Biochemist: The target is the protein component of ribonuclease P from Betaproteobacteria: MRTVRLTKPAQFEAVLAGGRRTGSRCFLARALPNAGAGPRLGLIVGKKVAPRAVDRNRVRRLVRIVHRQLAVELDALDVVVQLRDSPRSRDNAALFKELQELLRGLLTSGGT

The starting binder is a nanobody, numbered sequentially along its chain: QVQLVETGGGLVQAGGSLRLSCVASGGTSGIYTIGWFRQAPGKERDFVAGINLRVGTTYYQDSVKGRFTISRDNAKNTVYLQMNSLKPEDTAVYYCKAIYYDSSTRYVFAKVWGRGTLVTVSS

This is the structural model for those sequences.
């Protein structure tokens, strides 16, 4: 299943204002149903949290991979992932696992 | 627990209009969105239009913008698809889909489909 990027500010604002929220060490995520337009992903990866472009690109790549991996489970959701803390202390395997748990946490109420 | 029933399909000449209805029952207060999809013979089921019932935001596939309008009547738990300026390529089985909170399973984004209604547009 292919994913589509959120491109319009109003799409981001709707998800950020009304979406179901979950968090992890490095990330915040929100999800809002989009009525079946397919899984869509928005990224907020700011220079304040990750000043180096290589770090921002690493995060973006990992989020896109995990979102695509879970696309069936996240179908018909607009998901925004925001980097909230530096990723430099975590390797790719740790970030990948963190992102999987973060995105799966959007799908069930009350935890594990 | 949410159930959907589509009505309003039929045969119509090109340039004509139809209004489809998606009637929801069972736990309807938990529904976040209703979307319309269509499937032509031999093709995948494609998104057509949708509505977020909590905020009122509407979504349209580019090929139907300006011709189709999605709307709702909350008192009747019904979402409508007004289809104007119909073309032969709009011929398909039309399905509605809901995304809802399922309190019994605690799935936050449960999904359900209706059984479909056939729209045939003749040239």
């Amino acid at each position: 299943m292919r994913t589509v990027r959120l491109t319009k500010p109003a799409q981001f604002e709707a998800v950020l204002a009304g979406g179901r929220r979950t968090g992890s060490r490095c990330f915040l995520a929100r999800a809002l149903p989009n009525a079946g337009a397919g899984p869509r992903l928005g990224l907020i990866v700011g220079k304040k949290v990750a000043p180096r472009a290589v770090d921002r690109n690493r995060v973006r790549r990992l989020v896109r991979i995990v979102h695509r991996q879970l696309a069936v489970e996240l179908d018909a959701l607009d998901v925004v992932v925001q980097l909230r803390d530096s990723p430099r202390s975590r390797d790719n395997a740790a970030l990948f696992k963190e992102l999987q748990e973060l995105l799966r946490g959007l799908l069930t109420s009350g935890g594990t | 627990q949410v159930q959907l029933v589509e009505t309003g399909g039929g045969l119509v000449q090109a340039g004509g209009s139809l209004r489809l209805s998606c009637v929801a029952s069972g736990g309807t207060s938990g529904i976040y969105t209703i979307g319309w999809f269509r499937q032509a013979p031999g093709k995948e089921r494609d998104f057509v239009a949708g509505i977020n019932l909590r905020v009122g935001t509407t979504y349209y596939q580019d090929s139907v913008k300006g011709r189709f309008t999605i709307s709702r009547d909350n008192a009747k738990n019904t979402v409508y698809l007004q289809m104007n300026s119909l073309k032969p390529e709009d011929t398909a089985v039309y399905y509605c889909k809901a995304i809802y909170y399922d309190s019994s399973t605690r799935y936050v984004f449960a999904k359900v489909w209706g059984r479909g209604t056939l729209v045939t547009v003749s040239s």

How does it sit?

Structural biologist: The structures and outcomes here come from a computational model, so they are plausible but untested predictions. The binder's CDR3 lies across the target's Arg20, Ala31, Pro33 and Leu77 and the Leu107 to Ser109 stretch at the end of a helix, while its Lys97 forms a salt bridge with target Asp75. The binder's Tyr32, Thr33, Phe37, Phe47 and Tyr59 surround the target's Pro33 to Gly36 segment.

Biochemist: Do Y101W, Y107F and F109L, all in CDR3, weaken or strengthen the grip?

Structural biologist: They are predicted to weaken it. Trp101 reaches the target's Arg20 and Leu107 to Ser109, where tyrosine only grazed Ser109. But Phe107 loosens against target Thr108, and Leu109 gives up phenylalanine's close fit to the target's Arg20, Ala31, Pro33 and Leu77. Those losses may outweigh the gain.

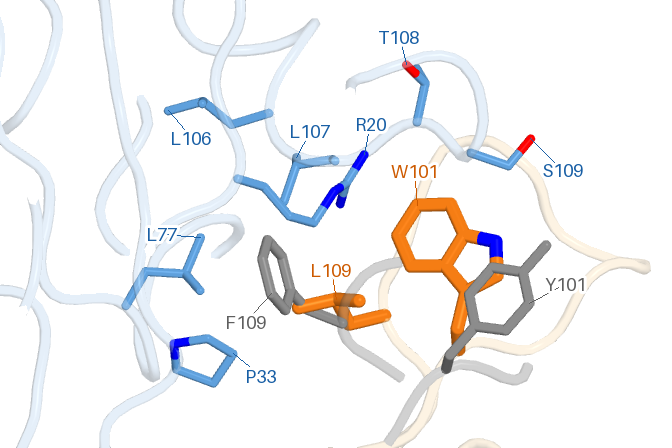
F109L and Y101W near target Arg20, Pro33, Leu77 and Leu107, with old side chains gray, new ones orange and target residues blue. The close-ups each come from a single predicted structure, whose polar contacts are dashed; the discussion ignores those that don't recur across predictions.

Biochemist: Would Y32F in CDR1 with G50R in CDR2 strengthen binding?

Structural biologist: No, the modelled grip weakens. Phe32 keeps target Pro33 and adds Leu77. Arg50, replacing a glycine that brushed target Ala35, forms a salt bridge with target Asp75 and hydrogen bonds to the backbone of Gly36 and Ala37. These look attractive, but belong to a different pose.

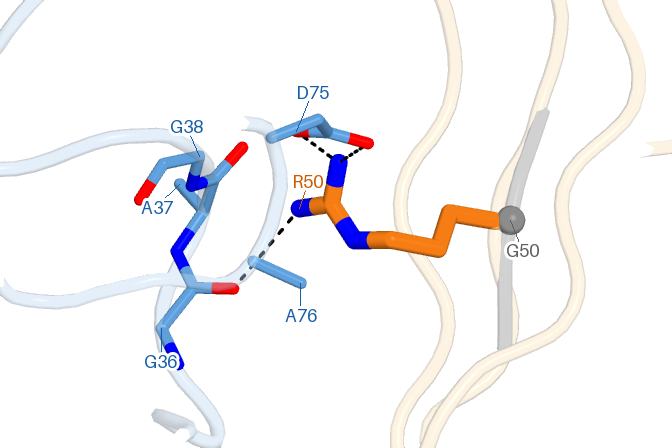
G50R near target Gly36, Ala37 and Asp75, with the old binder laid onto the new pose.

Biochemist: Consider Y32L with G50T. Does that raise, lower or preserve binding?

Structural biologist: It lowers predicted binding sharply, and the model finds no convincing placement. Leucine removes the ring lying against target Pro33, and threonine adds a branched side chain near target Ala35. Either could be responsible.

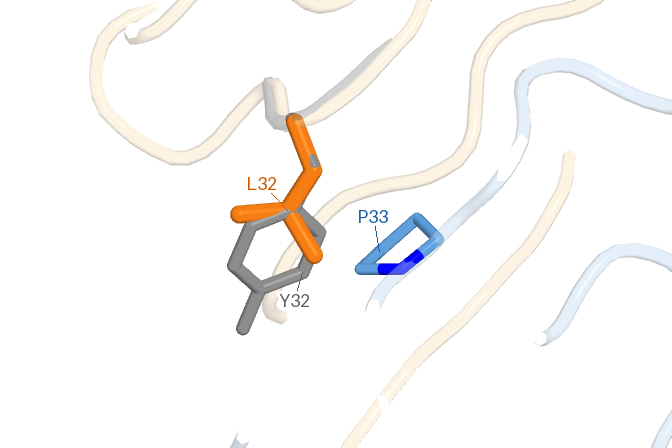
Y32L beside target Pro33, with the mutant laid onto the earlier pose.

Biochemist: Can you tell me whether Y59H in CDR2 with F109W improves or worsens binding?

Structural biologist: It worsens it greatly in the prediction, leaving no reliable pose. Histidine shortens the side chain that met target Asn34 and Ala35, and tryptophan may be too bulky for phenylalanine's place by target Pro33 and Leu77.

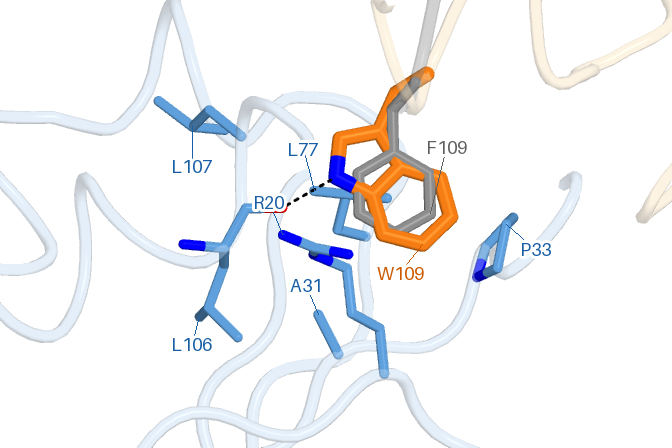
F109W near target Arg20, Ala31, Pro33 and Leu77.

Biochemist: Does I51R in CDR2 with F109Y weaken or strengthen the grip?

Structural biologist: It strengthens the predicted grip greatly, and this mutant becomes the current lead. Arg51, like isoleucine, only skims target Ala35. Tyr109 keeps an aromatic ring against target Pro33 and Leu77, trading Arg20 and Ala31 for Leu107. The binder's Asn52 gains a hydrogen bond to the target's Pro33 backbone, and its Val55 meets target Leu32. Both also appear in the first mutant, so they can't explain the gain alone, and neither change can take sole credit.

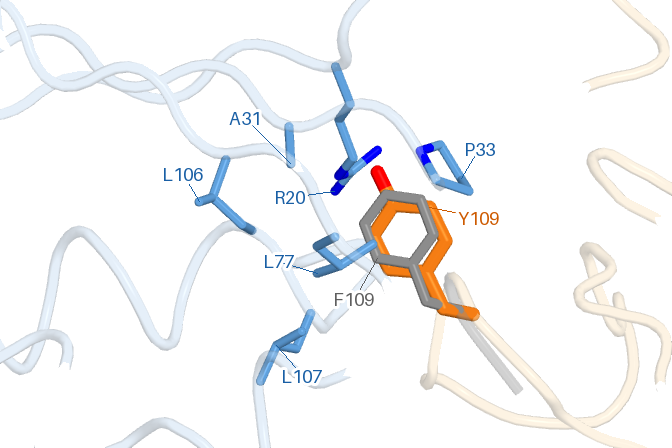
F109Y among target Pro33, Leu77 and Leu107.

Biochemist: Would G35E in CDR1 with V108Y in CDR3 strengthen that lead?

Structural biologist: No, predicted binding falls steeply, with no dependable pose. Glutamate puts bulk and charge close to target Ala35. Tyrosine replaces a compact valine that nestled against the target's Arg20 and Leu107 to Ser109, with a backbone hydrogen bond to Leu107. Both sites may lack room.

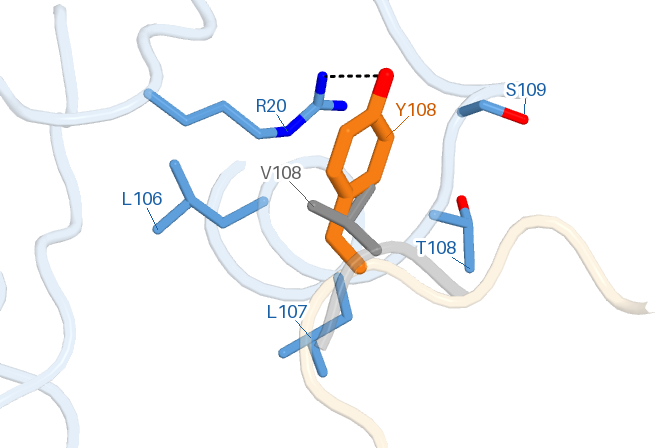
V108Y near target Arg20, Leu107, Thr108 and Ser109.

Biochemist: Consider I99M, T105S and Y107T in CDR3. What happens to binding?

Structural biologist: It rises in the model, making this the current lead. Flexible Met99 keeps isoleucine's contact with target Pro33 and extends to Leu77. Ser105 and Thr107 make no lasting contact, and their predecessors made little or none. The binder's Tyr59 and Tyr109 gain target Arg40 and Arg20 respectively, though its Val108 loses the backbone bond. Better hydrophobic coverage is a plausible reason.

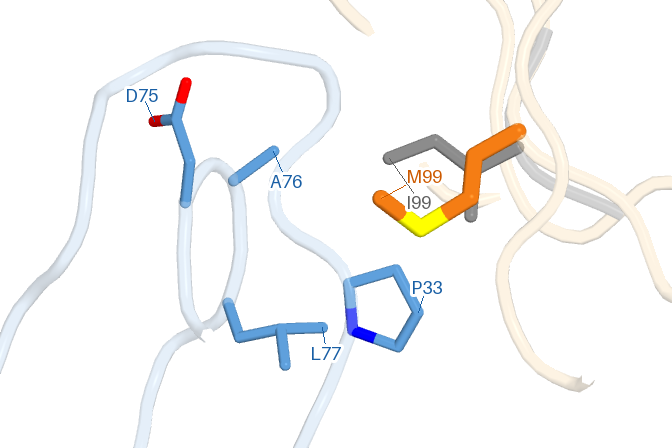
I99M near target Pro33, Ala76 and Leu77.

Biochemist: Does R106M with V108P, both in CDR3, improve or worsen binding?

Structural biologist: It worsens predicted binding markedly. Met106 makes a backbone hydrogen bond to target Ser109, where the lead's arginine had no stable contact. But Pro108 loses valine's hold on target Arg20 and Ser109, and the binder's tyrosines lose their new arginine contacts. Proline's rigid backbone may distort the loop.

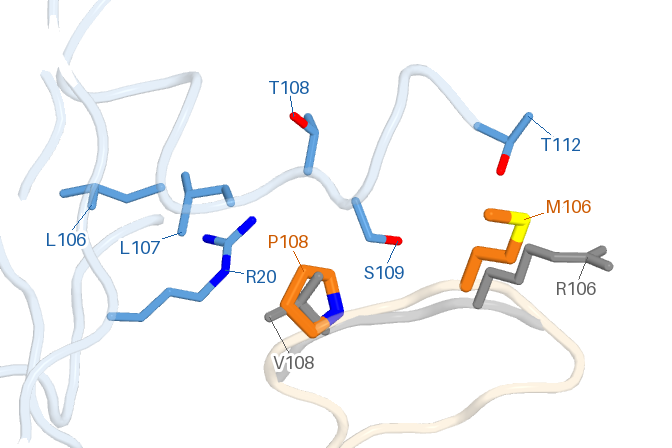
V108P and R106M near target Arg20, Leu107, Thr108 and Ser109.

Biochemist: Do V108I and Y109L weaken or strengthen the grip?

Structural biologist: They weaken the modelled grip considerably. Ile108 stays on the target's Leu107 to Ser109 stretch but misses Arg20. Leu109 retains only target Leu77, losing Arg20, Pro33 and Leu107. Being hydrophobic seems insufficient here, as leucine covers less than the ring does.

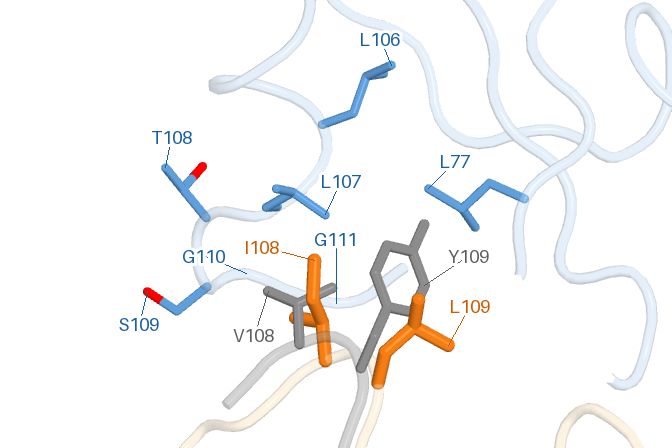
V108I and Y109L near target Leu77, Leu107, Thr108 and Ser109.

Biochemist: Would Y32V with G35P strengthen binding?

Structural biologist: No, predicted binding drops heavily, and no credible pose emerges. Valine offers target Pro33 less surface than tyrosine, while proline in place of glycine could disrupt the binder's strand near target Ala35.

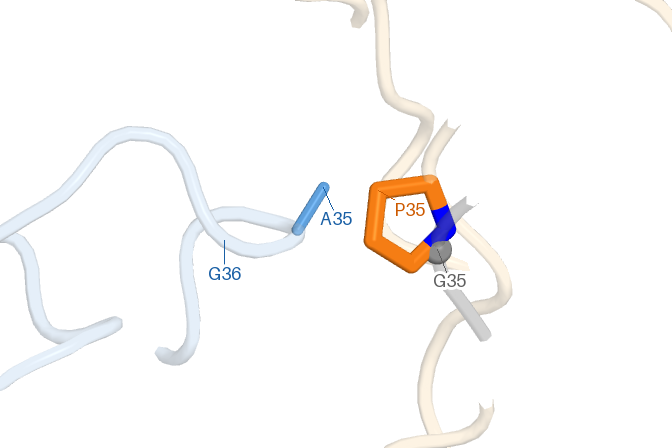
G35P beside target Ala35 and Gly36.

Biochemist: Consider Y32N with T33S in CDR1. Is binding raised, lowered or preserved?

Structural biologist: Lowered, by prediction. Asn32 still touches target Pro33, but Ser33 loses it and keeps only Ala35, suggesting that threonine's methyl group helps. The binder's Tyr59 and Tyr109 also let go of target Arg40 and Arg20.

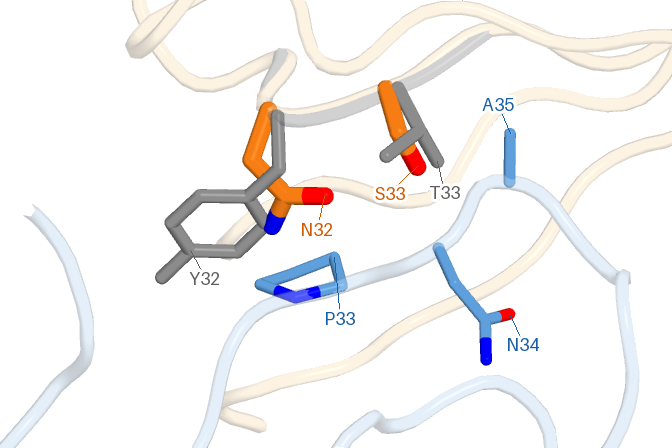
T33S and Y32N near target Pro33, Asn34 and Ala35.

Biochemist: Can you tell me whether R51F with Y109D improves or worsens binding?

Structural biologist: The model has it much worse. Phe51 is as marginal at target Ala35 as arginine was. Asp109 abandons all of tyrosine's contacts and the pose shifts, pulling binder Met99 off target Pro33 and binder Val108 off target Arg20 and Leu107. A small charged group is probably a poor match for that largely hydrophobic patch.

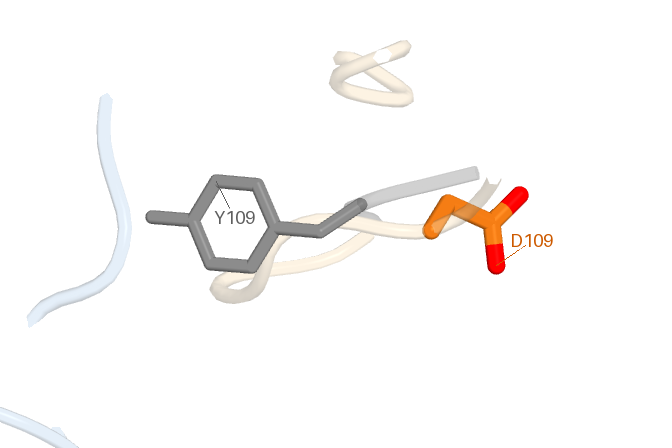
Y109D, with the old binder laid onto the new pose and no target residue close enough to draw.

Biochemist: Do G35W and Y109N weaken or strengthen the grip?

Structural biologist: They weaken the predicted grip severely, leaving the placement uncertain. Tryptophan may crowd target Ala35, and small, polar asparagine is unlikely to cover target Pro33 and Leu77 as tyrosine does.

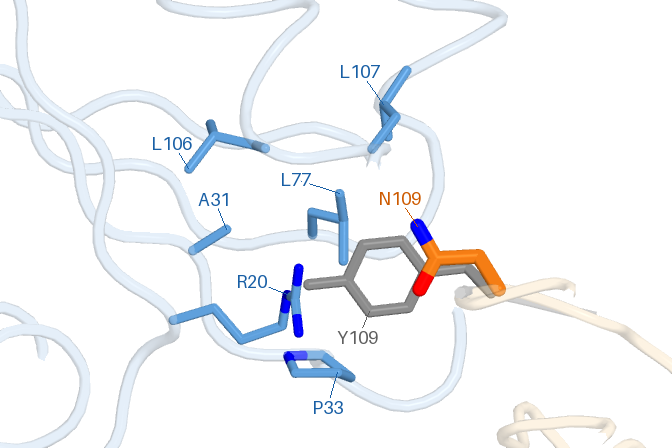
Y109N near target Arg20, Pro33 and Leu77, with the mutant laid onto the earlier pose.

Biochemist: Would Y32L, R106M and Y109S strengthen binding?

Structural biologist: No, predicted binding stays roughly level, so the current lead stands. Leu32 still meets target Pro33, and Ser109 leaves the interface. The pose shifts, however, and Met106 takes over the target's Arg20, Ala31, Pro33 and Leu77, adding a backbone hydrogen bond with target Leu106. Methionine apparently compensates for the missing ring.

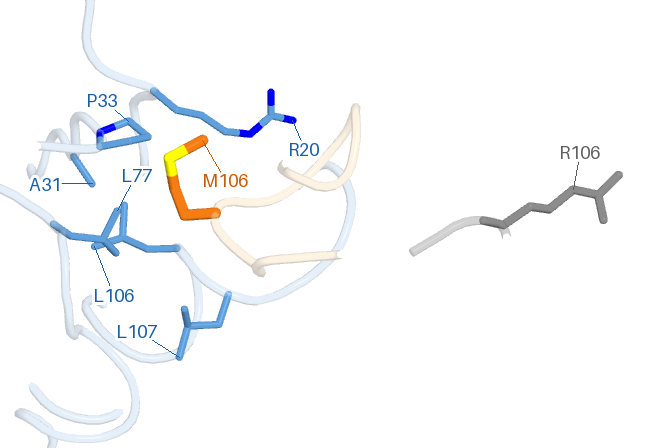
R106M near target Arg20, Ala31, Pro33 and Leu77, with the old binder laid onto the new pose.

Biochemist: Consider G35L with Y59F. What does binding do?

Structural biologist: It falls sharply in the prediction, with no trustworthy pose. Phenylalanine removes the hydroxyl from a tyrosine touching target Asn34, Ala37 and Arg40. Leucine adds bulk near target Ala35. Every replacement of binder Gly35 has left the pose uncertain, suggesting tight space, though each comes with another change.

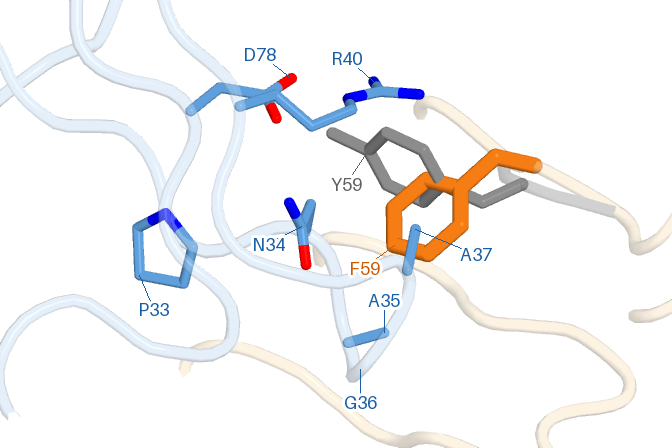
Y59F near target Asn34, Ala37 and Arg40.

Biochemist: Do R51I, R106M and V108P improve or worsen binding?

Structural biologist: They worsen computed binding substantially. Ile51 hardly reaches target Ala35, just like arginine. Met106 rests only on target Ser109, and both Pro108 and the binder's Tyr109 lose target Arg20. This resembles the earlier Pro108 mutant, so restoring isoleucine offers no rescue.

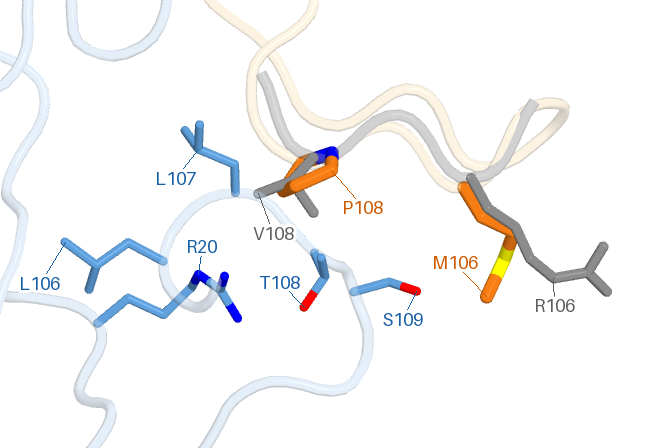
V108P and R106M near target Arg20, Leu107, Thr108 and Ser109.

Biochemist: Do R106M and Y109S alone weaken or strengthen the grip?

Structural biologist: They strengthen the predicted grip, and this becomes the current lead. The pose shifts as Ser109 withdraws, and Met106, replacing an unengaged arginine, covers the target's Arg20, Ala31, Pro33 and Leu77 and bonds backbone to backbone with Leu106. The binder's Tyr101 gains target Pro33, and its Ser104 hydrogen bonds to target Arg20. Removing the ring probably makes room for methionine. The same pair with Y32L only breaks even, so tyrosine appears preferable to leucine at binder position 32.

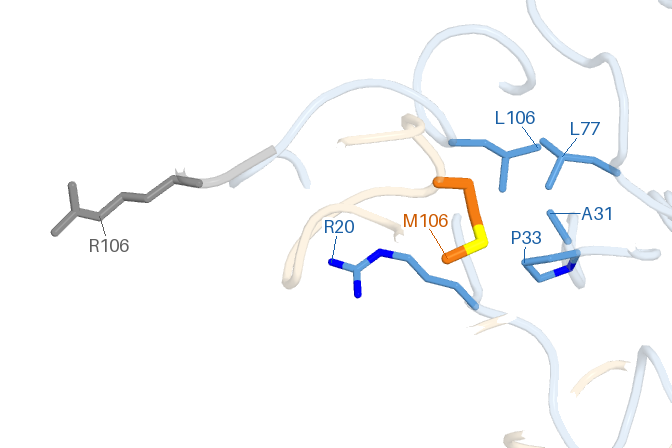
R106M near target Arg20, Ala31, Pro33, Leu77 and Leu106, with the old binder laid onto the new pose.

Biochemist: Would Y32D with D102G in CDR3 strengthen binding?

Structural biologist: No, predicted binding stays about where it is, and the current lead stands. Asp32 loses target Pro33, and Gly102 loses a faint contact with target Ser109. The binder's Tyr101 gains target Leu77, which may offset that.

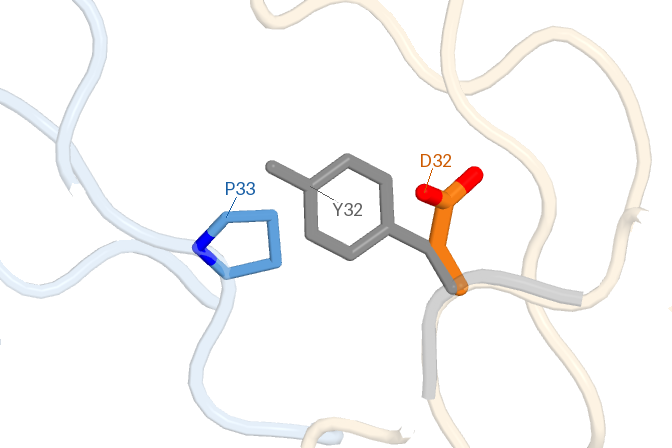
Y32D beside target Pro33.

Biochemist: Which design comes out best overall?

Structural biologist: The one carrying I51R, I99M, T105S, R106M, Y107T and serine in place of the original Phe109. It is predicted to bind far better than the start, with a confidently modelled interface.

Its sequence is: QVQLVETGGGLVQAGGSLRLSCVASGGTSGIYTIGWFRQAPGKERDFVAGRNLRVGTTYYQDSVKGRFTISRDNAKNTVYLQMNSLKPEDTAVYYCKAMYYDSSSMTVSAKVWGRGTLVTVSS

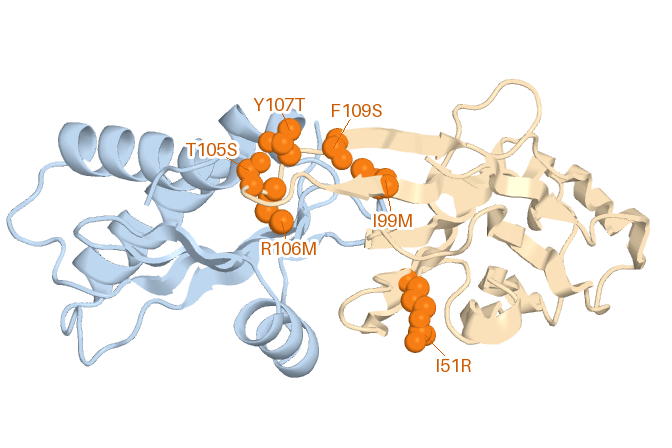
The final complex, with the target pale blue, the binder pale orange and side chains that differ from the start as orange spheres.

Biochemist: What does this target want from a binder?

Structural biologist: The predictions favor hydrophobic cover over the target's Arg20, Ala31, Pro33 and Leu77. Phenylalanine or tyrosine at binder position 109 can supply it, but the best design uses Met106 paired with Ser109. Binder Met99 and Tyr101 flank that patch, and CDR3 hydrogen bonds to the backbone of target Leu106 and Leu107.

Around the target's Pro33 to Ala37, they favor keeping the binder's Thr33, Asn52, aromatic Phe37, Phe47 and Tyr59, and glycines at 35 and 50. Binder Tyr32 seems helpful but not indispensable.

They disfavor adding bulk at those glycines, replacing binder Val108 while it lies against the target, and shrinking the ring at binder position 109 with nothing to take its place. Since the changes come in groups, these preferences remain inferences.